The target was a DinB family protein from Actinomycetes, possibly a single domain of it.

Target sequence: MNSGEHQIDDPTADRWTESTIYPDMWVDPDDDPREAGDRAVDERGILLDSLRHYRLTLELKCAGLDAEQLARRSVPPSTMSLLGLIRHMAEEERHLRRVMTGEDAPKLYRTEDDRDGDWNGAVADPAVVEDAWRQWRAEVALTDRYLAGVTDLGTRNTGFSDLGPQPGGDEQLRDVLVAQIAEYARHCGHADLLRERVDGRVGQ

Starting binder sequence: SNFFSGSGLSEEELEAILDALMDARAAFQEYRRKNGGGENAEIYDAIEMIFTDLIADVAEELDAERRANQ

The predicted pose of the binder on its target:
């Protein structure tokens, strides 16, 4: 049995494989990058561990696929694809820093001319896939550096937030982190269904 | 200050350096996952942060170079 693969056109195929040690898990604990280290017990550590967990989940869900599979809109009538999710979350990482710091960082894919550019530009081209991964990993590192320099979860946003039309003061860093975790978690759920339709693979 | 500021590196060169640094950090993270922790956690955190800082610096410079070329 080839672990991690299923025949997606076979309605009797086993949804779970021998590589699934725990119910509904994607990888064995020994190979799971999300299982590293001791569990944090303070608020900041818990929030950052959660963010790390879902970033890694998105990466795992998109792994081992070619450009056509990544770009496939496999759950019609949705226009979402796994590649679109990578591009979308790169944009969301940049958005977090714009909200918190007011930095002048133009949008990556979602432009005035194409408000759905993260999804519309997710085409089956290896160069687009390479750019999406590079961009997402870079944005994550930039967010990580920002978060490393800010220990006070009560730090207020200085840019525009989702709560109002005026810059500054409407949110704390803890609010923005919770929103980002929620954004990742929701989209990891979308990735679950998208991936299952691409190659039959399941798990969290 | 940005380590790559004033370097004269092209957009293509910055992309290649960024990719190489991200790969190096990923390899170190995998090493930590399999071998690290415990008594060495503080130095491993510092090493990982050095990679993160360099990645962030080159990413900022790449962003600036792309904006200058628009």
């Amino acid at each position: 049995m080839n672990s991690g693969e299923h025949q997606i056109d076979d309605p009797t195929a086993d949804r779970w494989t021998e590589s699934t040690i725990y119910p509904d898990m994607w990888v064995d604990p020994d190979d799971d990058p999300r299982e590293a280290g001791d569990r944090a017990v303070d608020e900041r550590g818990i929030l950052l561990d959660s963010l790390r967990h879902y970033r890694l989940t998105l990466e795992l869900k998109c792994a081992g696929l070619d450009a056509e599979q990544l770009a496939r809109r496999s759950v019609p009538p949705s226009t979402m694809s796994l590649l679109g999710l990578i591009r979308h979350m790169a944009e969301e990482e940049r958005h977090l820093r714009r909200v918190m710091t007011g930095e002048d960082a133009p949008k990556l894919y979602r432009t005035e001319d194409d408000r759905d550019g993260d999804w519309n530009g997710a085409v089956a081209d290896p160069a687009v896939v390479e750019d999406a991964w590079r961009q997402w990993r870079a944005e994550v590192a930039l967010t990580d550096r920002y978060l490393a320099g800010v220990t006070d979860l009560g730090t207020r946003n200085t840019g525009f937030s989702d709560l109002g039309p005026q810059p500054g003061g409407d949110e704390q860093l803890r609010d923005v982190l919770v929103a980002q975790i929620a954004e990742y978690a929701r989209h990891c759920g979308h990735a679950d269904l998208l991936r299952e339709r691409v190659d039959g693979r399941v798990g969290q | 200050s940005n380590f790559f500021s004033g370097s004269g590196l092209s957009e293509e060169e910055l992309e290649a350096i960024l990719d190489a640094l991200m790969d190096a950090r990923a390899a170190f993270q995998e090493y930590r996952r399999k071998n690290g922790g415990g008594e060495n956690a503080e130095i491993y955190d510092a090493i990982e942060m050095i990679f993160t800082d360099l990645i962030a610096d080159v990413a900022e410079e790449l962003d600036a170079e792309r904006r200058a070329n628009q």

Every structure and effect described here was computed, and none was confirmed by experiment.

## Mutant 1: M22R and R33E

In silico, the M22R/R33E mutant's affinity fell far below that of the starting binder, which remained the working design. On binder helix 1, Met22 had rested against target Arg134 and Arg137, while Arg33 had hydrogen-bonded to the backbone of target Asp30 and lain against Asp31 and Pro33. The mutant could not be placed reliably on the target. Both mutations probably brought like charges together, though their effects could not be separated.

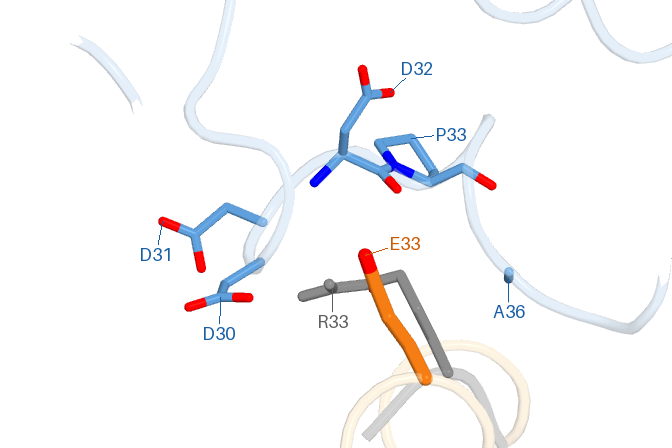
R33E beside target Asp30, Asp31, Asp32 and Pro33, with the old side chain gray, the new one orange and target residues blue. Each close-up shows one of several predicted models, with close polar atoms joined by dashes; the text goes by what most predictions agree on, which may be fewer bonds.

## Mutant 2: D63E

D63E seemed to enhance predicted affinity and was carried forward. On binder helix 2, Glu63 kept the salt bridge that Asp63 had made with target Arg94. Its extra methylene may have allowed a more comfortable pairing. The gain came despite a closer approach to the like-charged target Glu139 and some losses elsewhere, including binder Glu15's salt bridge with target Arg134.

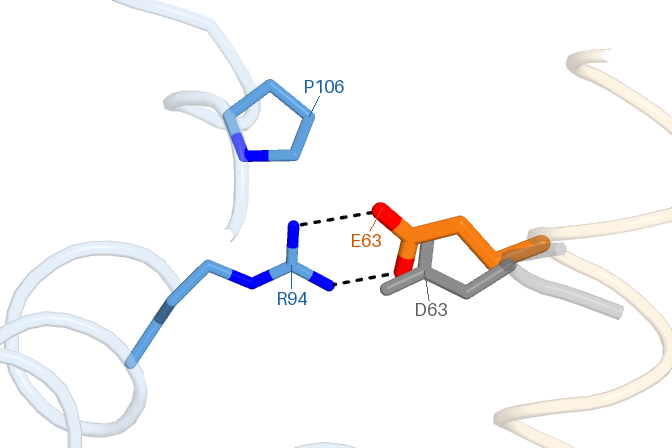
D63E with target Arg94 and Pro106.

## Mutant 3: R25M

R25M brought a predicted gain in complex formation and joined the working design. Arg25, on binder helix 1, had formed a salt bridge with target Asp144, whereas Met25 made no lasting contact. Binder Met22 and Asp23 also lost polar contacts with target Arg137, while binder Glu15 regained its bridge to target Arg134. The helix may have settled differently, but the contacts did not readily explain the gain.

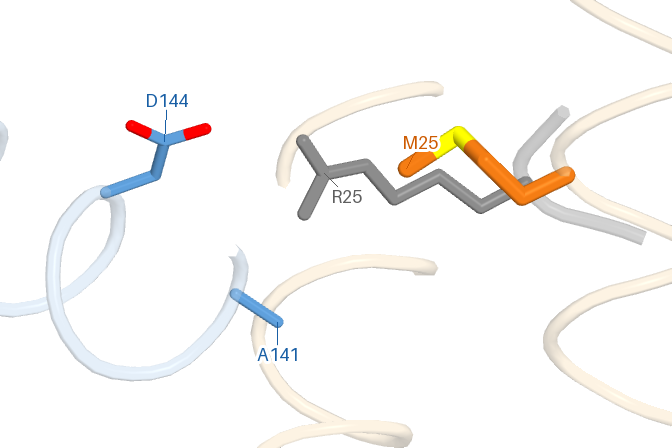
R25M with target Ala141 and Asp144.

## Mutant 4: A56R

A56R yielded a far looser binder in the prediction and was dropped. Ala56, on binder helix 2, had nestled against Leu142 and Arg145 on a target helix. With arginine there, no dependable binding arrangement emerged. The long side chain probably lacked room, and its charge may also have repelled target Arg145.

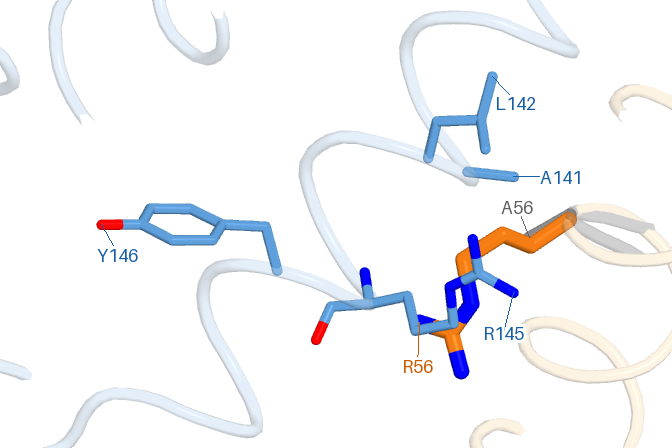
A56R laid onto the earlier design's pose, with target Ala141, Leu142, Arg145 and Tyr146.

## Mutant 5: M49R

The M49R mutant's computed affinity was seemingly about the same as the working design's, and methionine stayed. At this position on binder helix 2, both side chains leaned on target Ala148. The aliphatic stem of arginine could apparently stand in for methionine, while its charge found no partner.

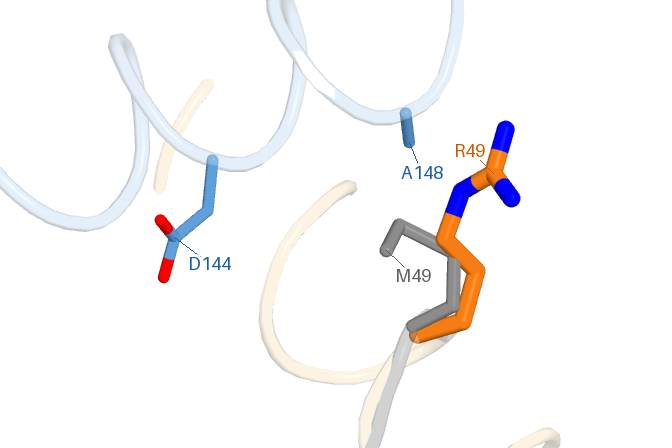
M49R with target Asp144 and Ala148.

## Mutant 6: A56L

In silico, the A56L mutant's affinity declined steeply relative to the working design, so alanine was retained. Binder Ala56 had fitted against target Leu142 and Arg145, but the leucine version gave no trustworthy complex. Since neutral leucine fared as poorly as arginine, bulk was the likelier shared problem: the helices appeared to approach too closely here for a large side chain.

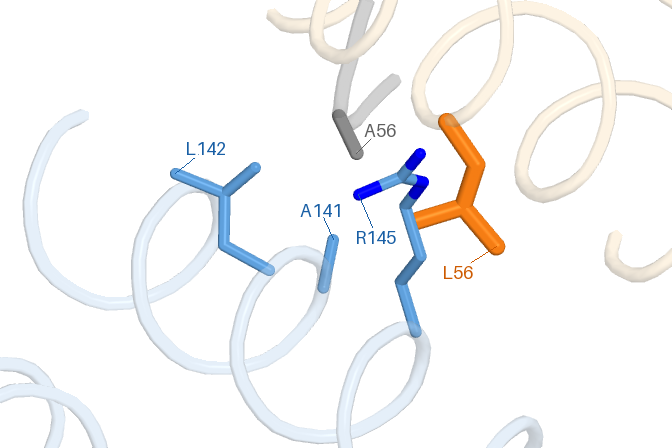
A56L with target Ala141, Leu142 and Arg145.

## Mutant 7: R33H

R33H seemed to leave modelled affinity essentially intact and was not adopted. Binder Arg33 had hydrogen-bonded to the backbone of target Asp30 and touched Asp31 and Pro33. The histidine lacked that bond and sat against target Asp31 and Asp32. This suggested that neither the hydrogen bond nor a full positive charge was essential beside this acidic stretch.

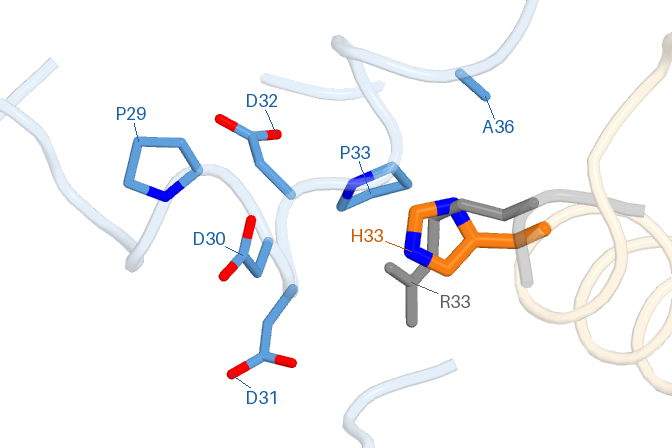
R33H with target Asp30, Asp31, Asp32 and Pro33.

## Mutant 8: T52I and V58A

For T52I with V58A, the predicted consequence for complex formation was a gain, and both helix 2 mutations were kept. Binder Thr52 had contacted target Ala141, Asp144 and Arg145, and isoleucine retained the latter two. Neither valine nor alanine at binder position 58 engaged the target consistently. Elsewhere, binder Arg33 added a contact with target Asp32. Isoleucine may have better suited the nonpolar parts of the neighbouring side chains, but neither mutation was tested alone.

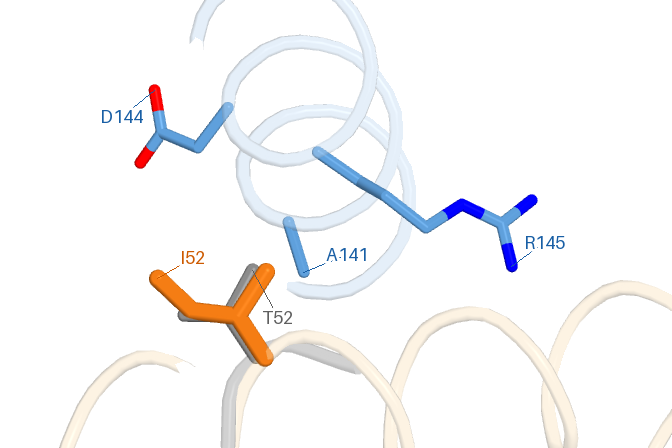
T52I with target Ala141, Asp144 and Arg145.

## Mutant 9: D19E and R33N

D19E and R33N, applied together, yielded a much looser predicted binder and were discarded. On helix 1, binder Asp19 had formed a salt bridge with target Arg134, and binder Arg33 had reached target residues Asp30 through Pro33. The mutant's placement was too uncertain to assign contacts. The longer glutamate may have upset the bridge, or the shorter asparagine may have fallen short of the acidic stretch.

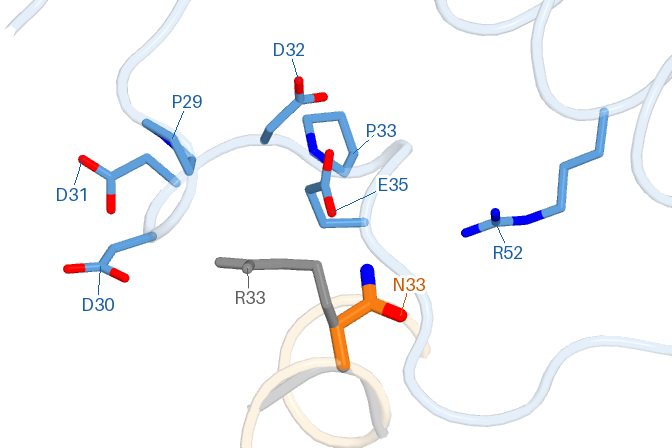
R33N laid onto the earlier design's pose, with target Pro29 through Pro33.

## Mutant 10: E63I

The E63I mutant's expected affinity was far lower than the working design's, and glutamate stayed. Binder Glu63 had paired with target Arg94 while lying near Glu139, and with isoleucine no reliable complex was obtained. Both aspartate and glutamate had supported the salt bridge, so its loss to a branched, nonpolar side chain was a plausible cause.

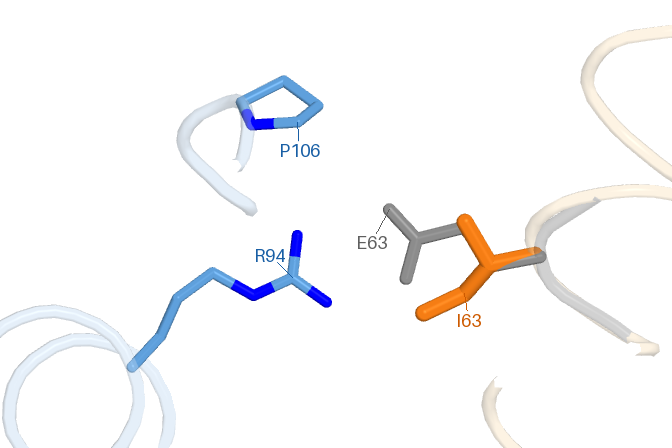
E63I laid onto the earlier design's pose, with target Arg94 and Pro106.

## Mutant 11: G38R

In silico, the G38R mutant's affinity was on par with that of the working design, which went unchanged. Gly38, in a binder loop, had only grazed Asp38 in a target loop. The arginine lay against that aspartate and hydrogen-bonded to the backbone of target Arg39, while binder Arg33 lost contact with target Asp31. Contacts between flexible loops may have been worth little, or the changes may have cancelled.

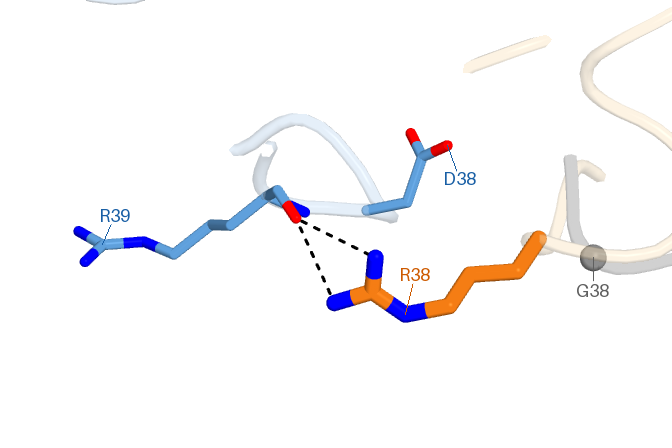
Binder G38R with target Asp38 and Arg39.

## Mutant 12: G38Y and I52M

G38Y with I52M seemed to diminish predicted affinity greatly, and neither was kept. The binder took up a different position on the target. Binder Ile52 had lain against target Asp144 and Arg145, but methionine instead met target Ala138, Glu139 and Leu142. Binder Tyr38 found no stable partner where glycine had brushed target Asp38. The shift suggested that the earlier fit had become less favorable, though either mutation could have been responsible.

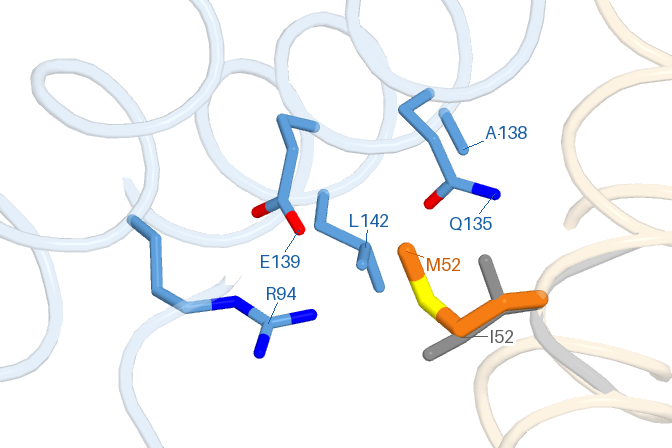
I52M, with the old binder laid onto the new pose, near target Ala138, Glu139 and Leu142.

## Mutant 13: D23T

D23T caused a large predicted loss in complex formation and was set aside. Asp23, on binder helix 1, had made only marginal contact with target Arg137, and threonine made none that persisted. The contacts did not account for so large an effect. Losing a negative charge near the arginine, or placing a β-branched residue in a helix, might have contributed.

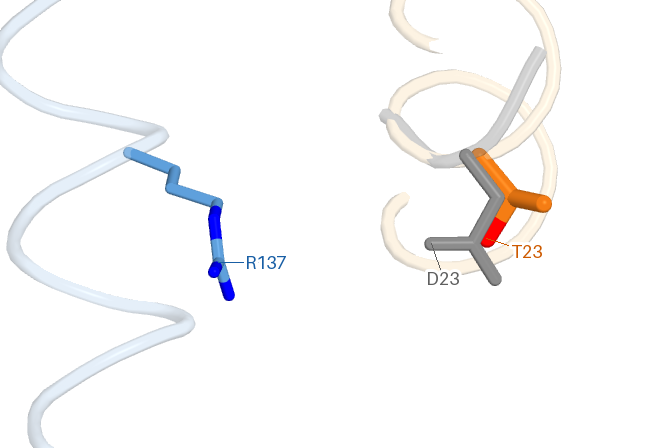
D23T with target Arg137.

## Mutant 14: E15W

E15W yielded a binder modelled as far looser than the working design and was rejected. On binder helix 1, tryptophan lay against target Arg134 as glutamate had, but binder Leu18 lost its contact with that arginine. New contacts from binder Ala59 to target Leu142 and from binder Arg67 to the backbone of target Asp104 did not compensate. The indole may have crowded out the leucine, and it offered no charge to complement the arginine.

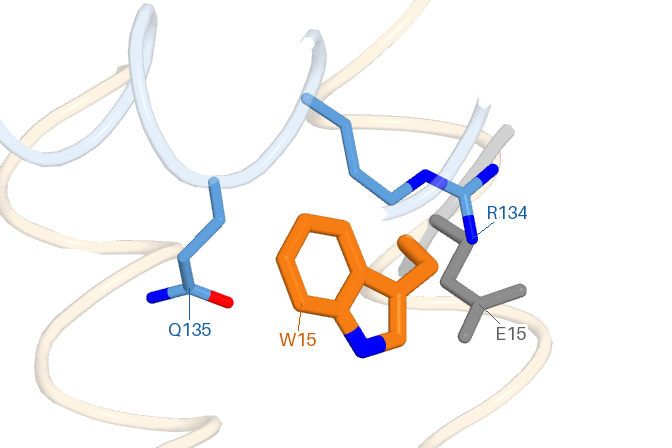
E15W with target Arg134 and Gln135.

## Mutant 15: M22E and A59L

The M22E/A59L mutant's computed affinity was seemingly lower than the working design's, and the pair was not retained. Binder Met22 had rested on target Arg137 and Ala138. Glutamate touched target Arg134 and Arg137, formed a salt bridge with the latter and hydrogen-bonded to the backbone of target Ala138. On helix 2, binder Leu59 pressed against target Leu142, which alanine had only skimmed. Meanwhile, binder Glu60 lost contact with that leucine, and binder Ile52 traded target Asp144 for Ala141. The cost of burying a charge, or crowding by the new leucine, may have outweighed the added contacts.

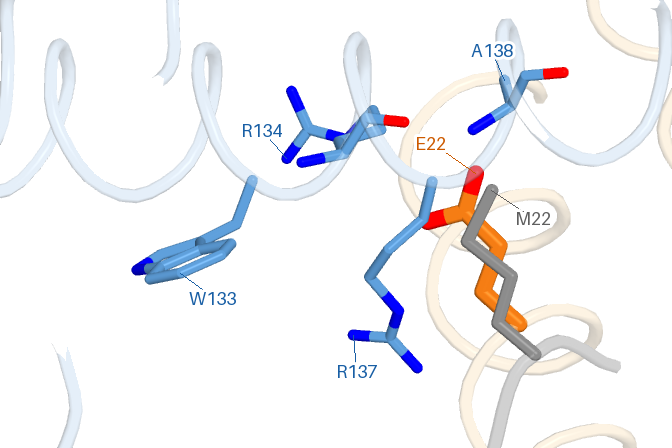
M22E with target Trp133, Arg134, Arg137 and Ala138.

## The final design

The best design carried R25M, T52I, V58A and D63E. It was predicted to bind far better than the starting binder, with a confidently modelled interface.

Final sequence: SNFFSGSGLSEEELEAILDALMDAMAAFQEYRRKNGGGENAEIYDAIEMIFIDLIADAAEELEAERRANQ

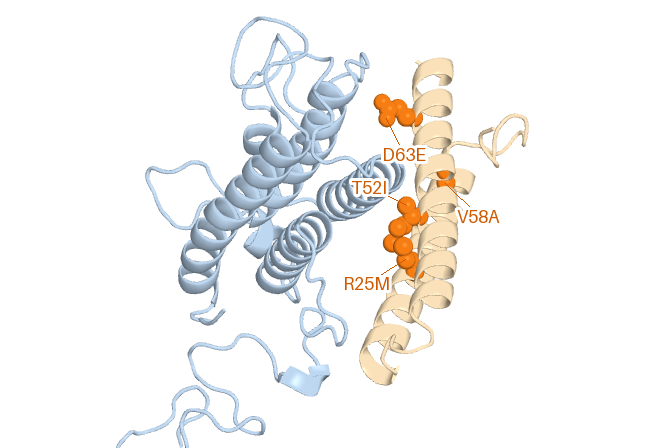
The final complex, with the target pale blue, the binder pale orange and side chains that differ from the start as orange spheres.

The predictions favored a binder that met the target's arginines with acidic side chains: Asp19 for target Arg134, Asp57 and Glu60 for target Arg145, and position 63, preferably glutamate, for target Arg94. They also favored keeping binder Glu15 and Asp23. Nonpolar contact along the target helix from Arg134 to Ala148 came from binder Leu18, Met22, Met49, Ile52, Ile55 and Ala56, although isoleucine at 52 was favored only in a joint test with V58A. Methionine outperformed arginine at binder position 25 without a lasting target contact. Binder position 33 accepted arginine or histidine beside the target's acidic stretch, and positions 38 and 49 tolerated arginine without benefit.

Within the binder, the predictions most clearly disfavored bulk at 56 and trading acids for tryptophan at 15, threonine at 23 or isoleucine at 63. Charged residues at 22 also fared poorly, though they were tested only in double mutants.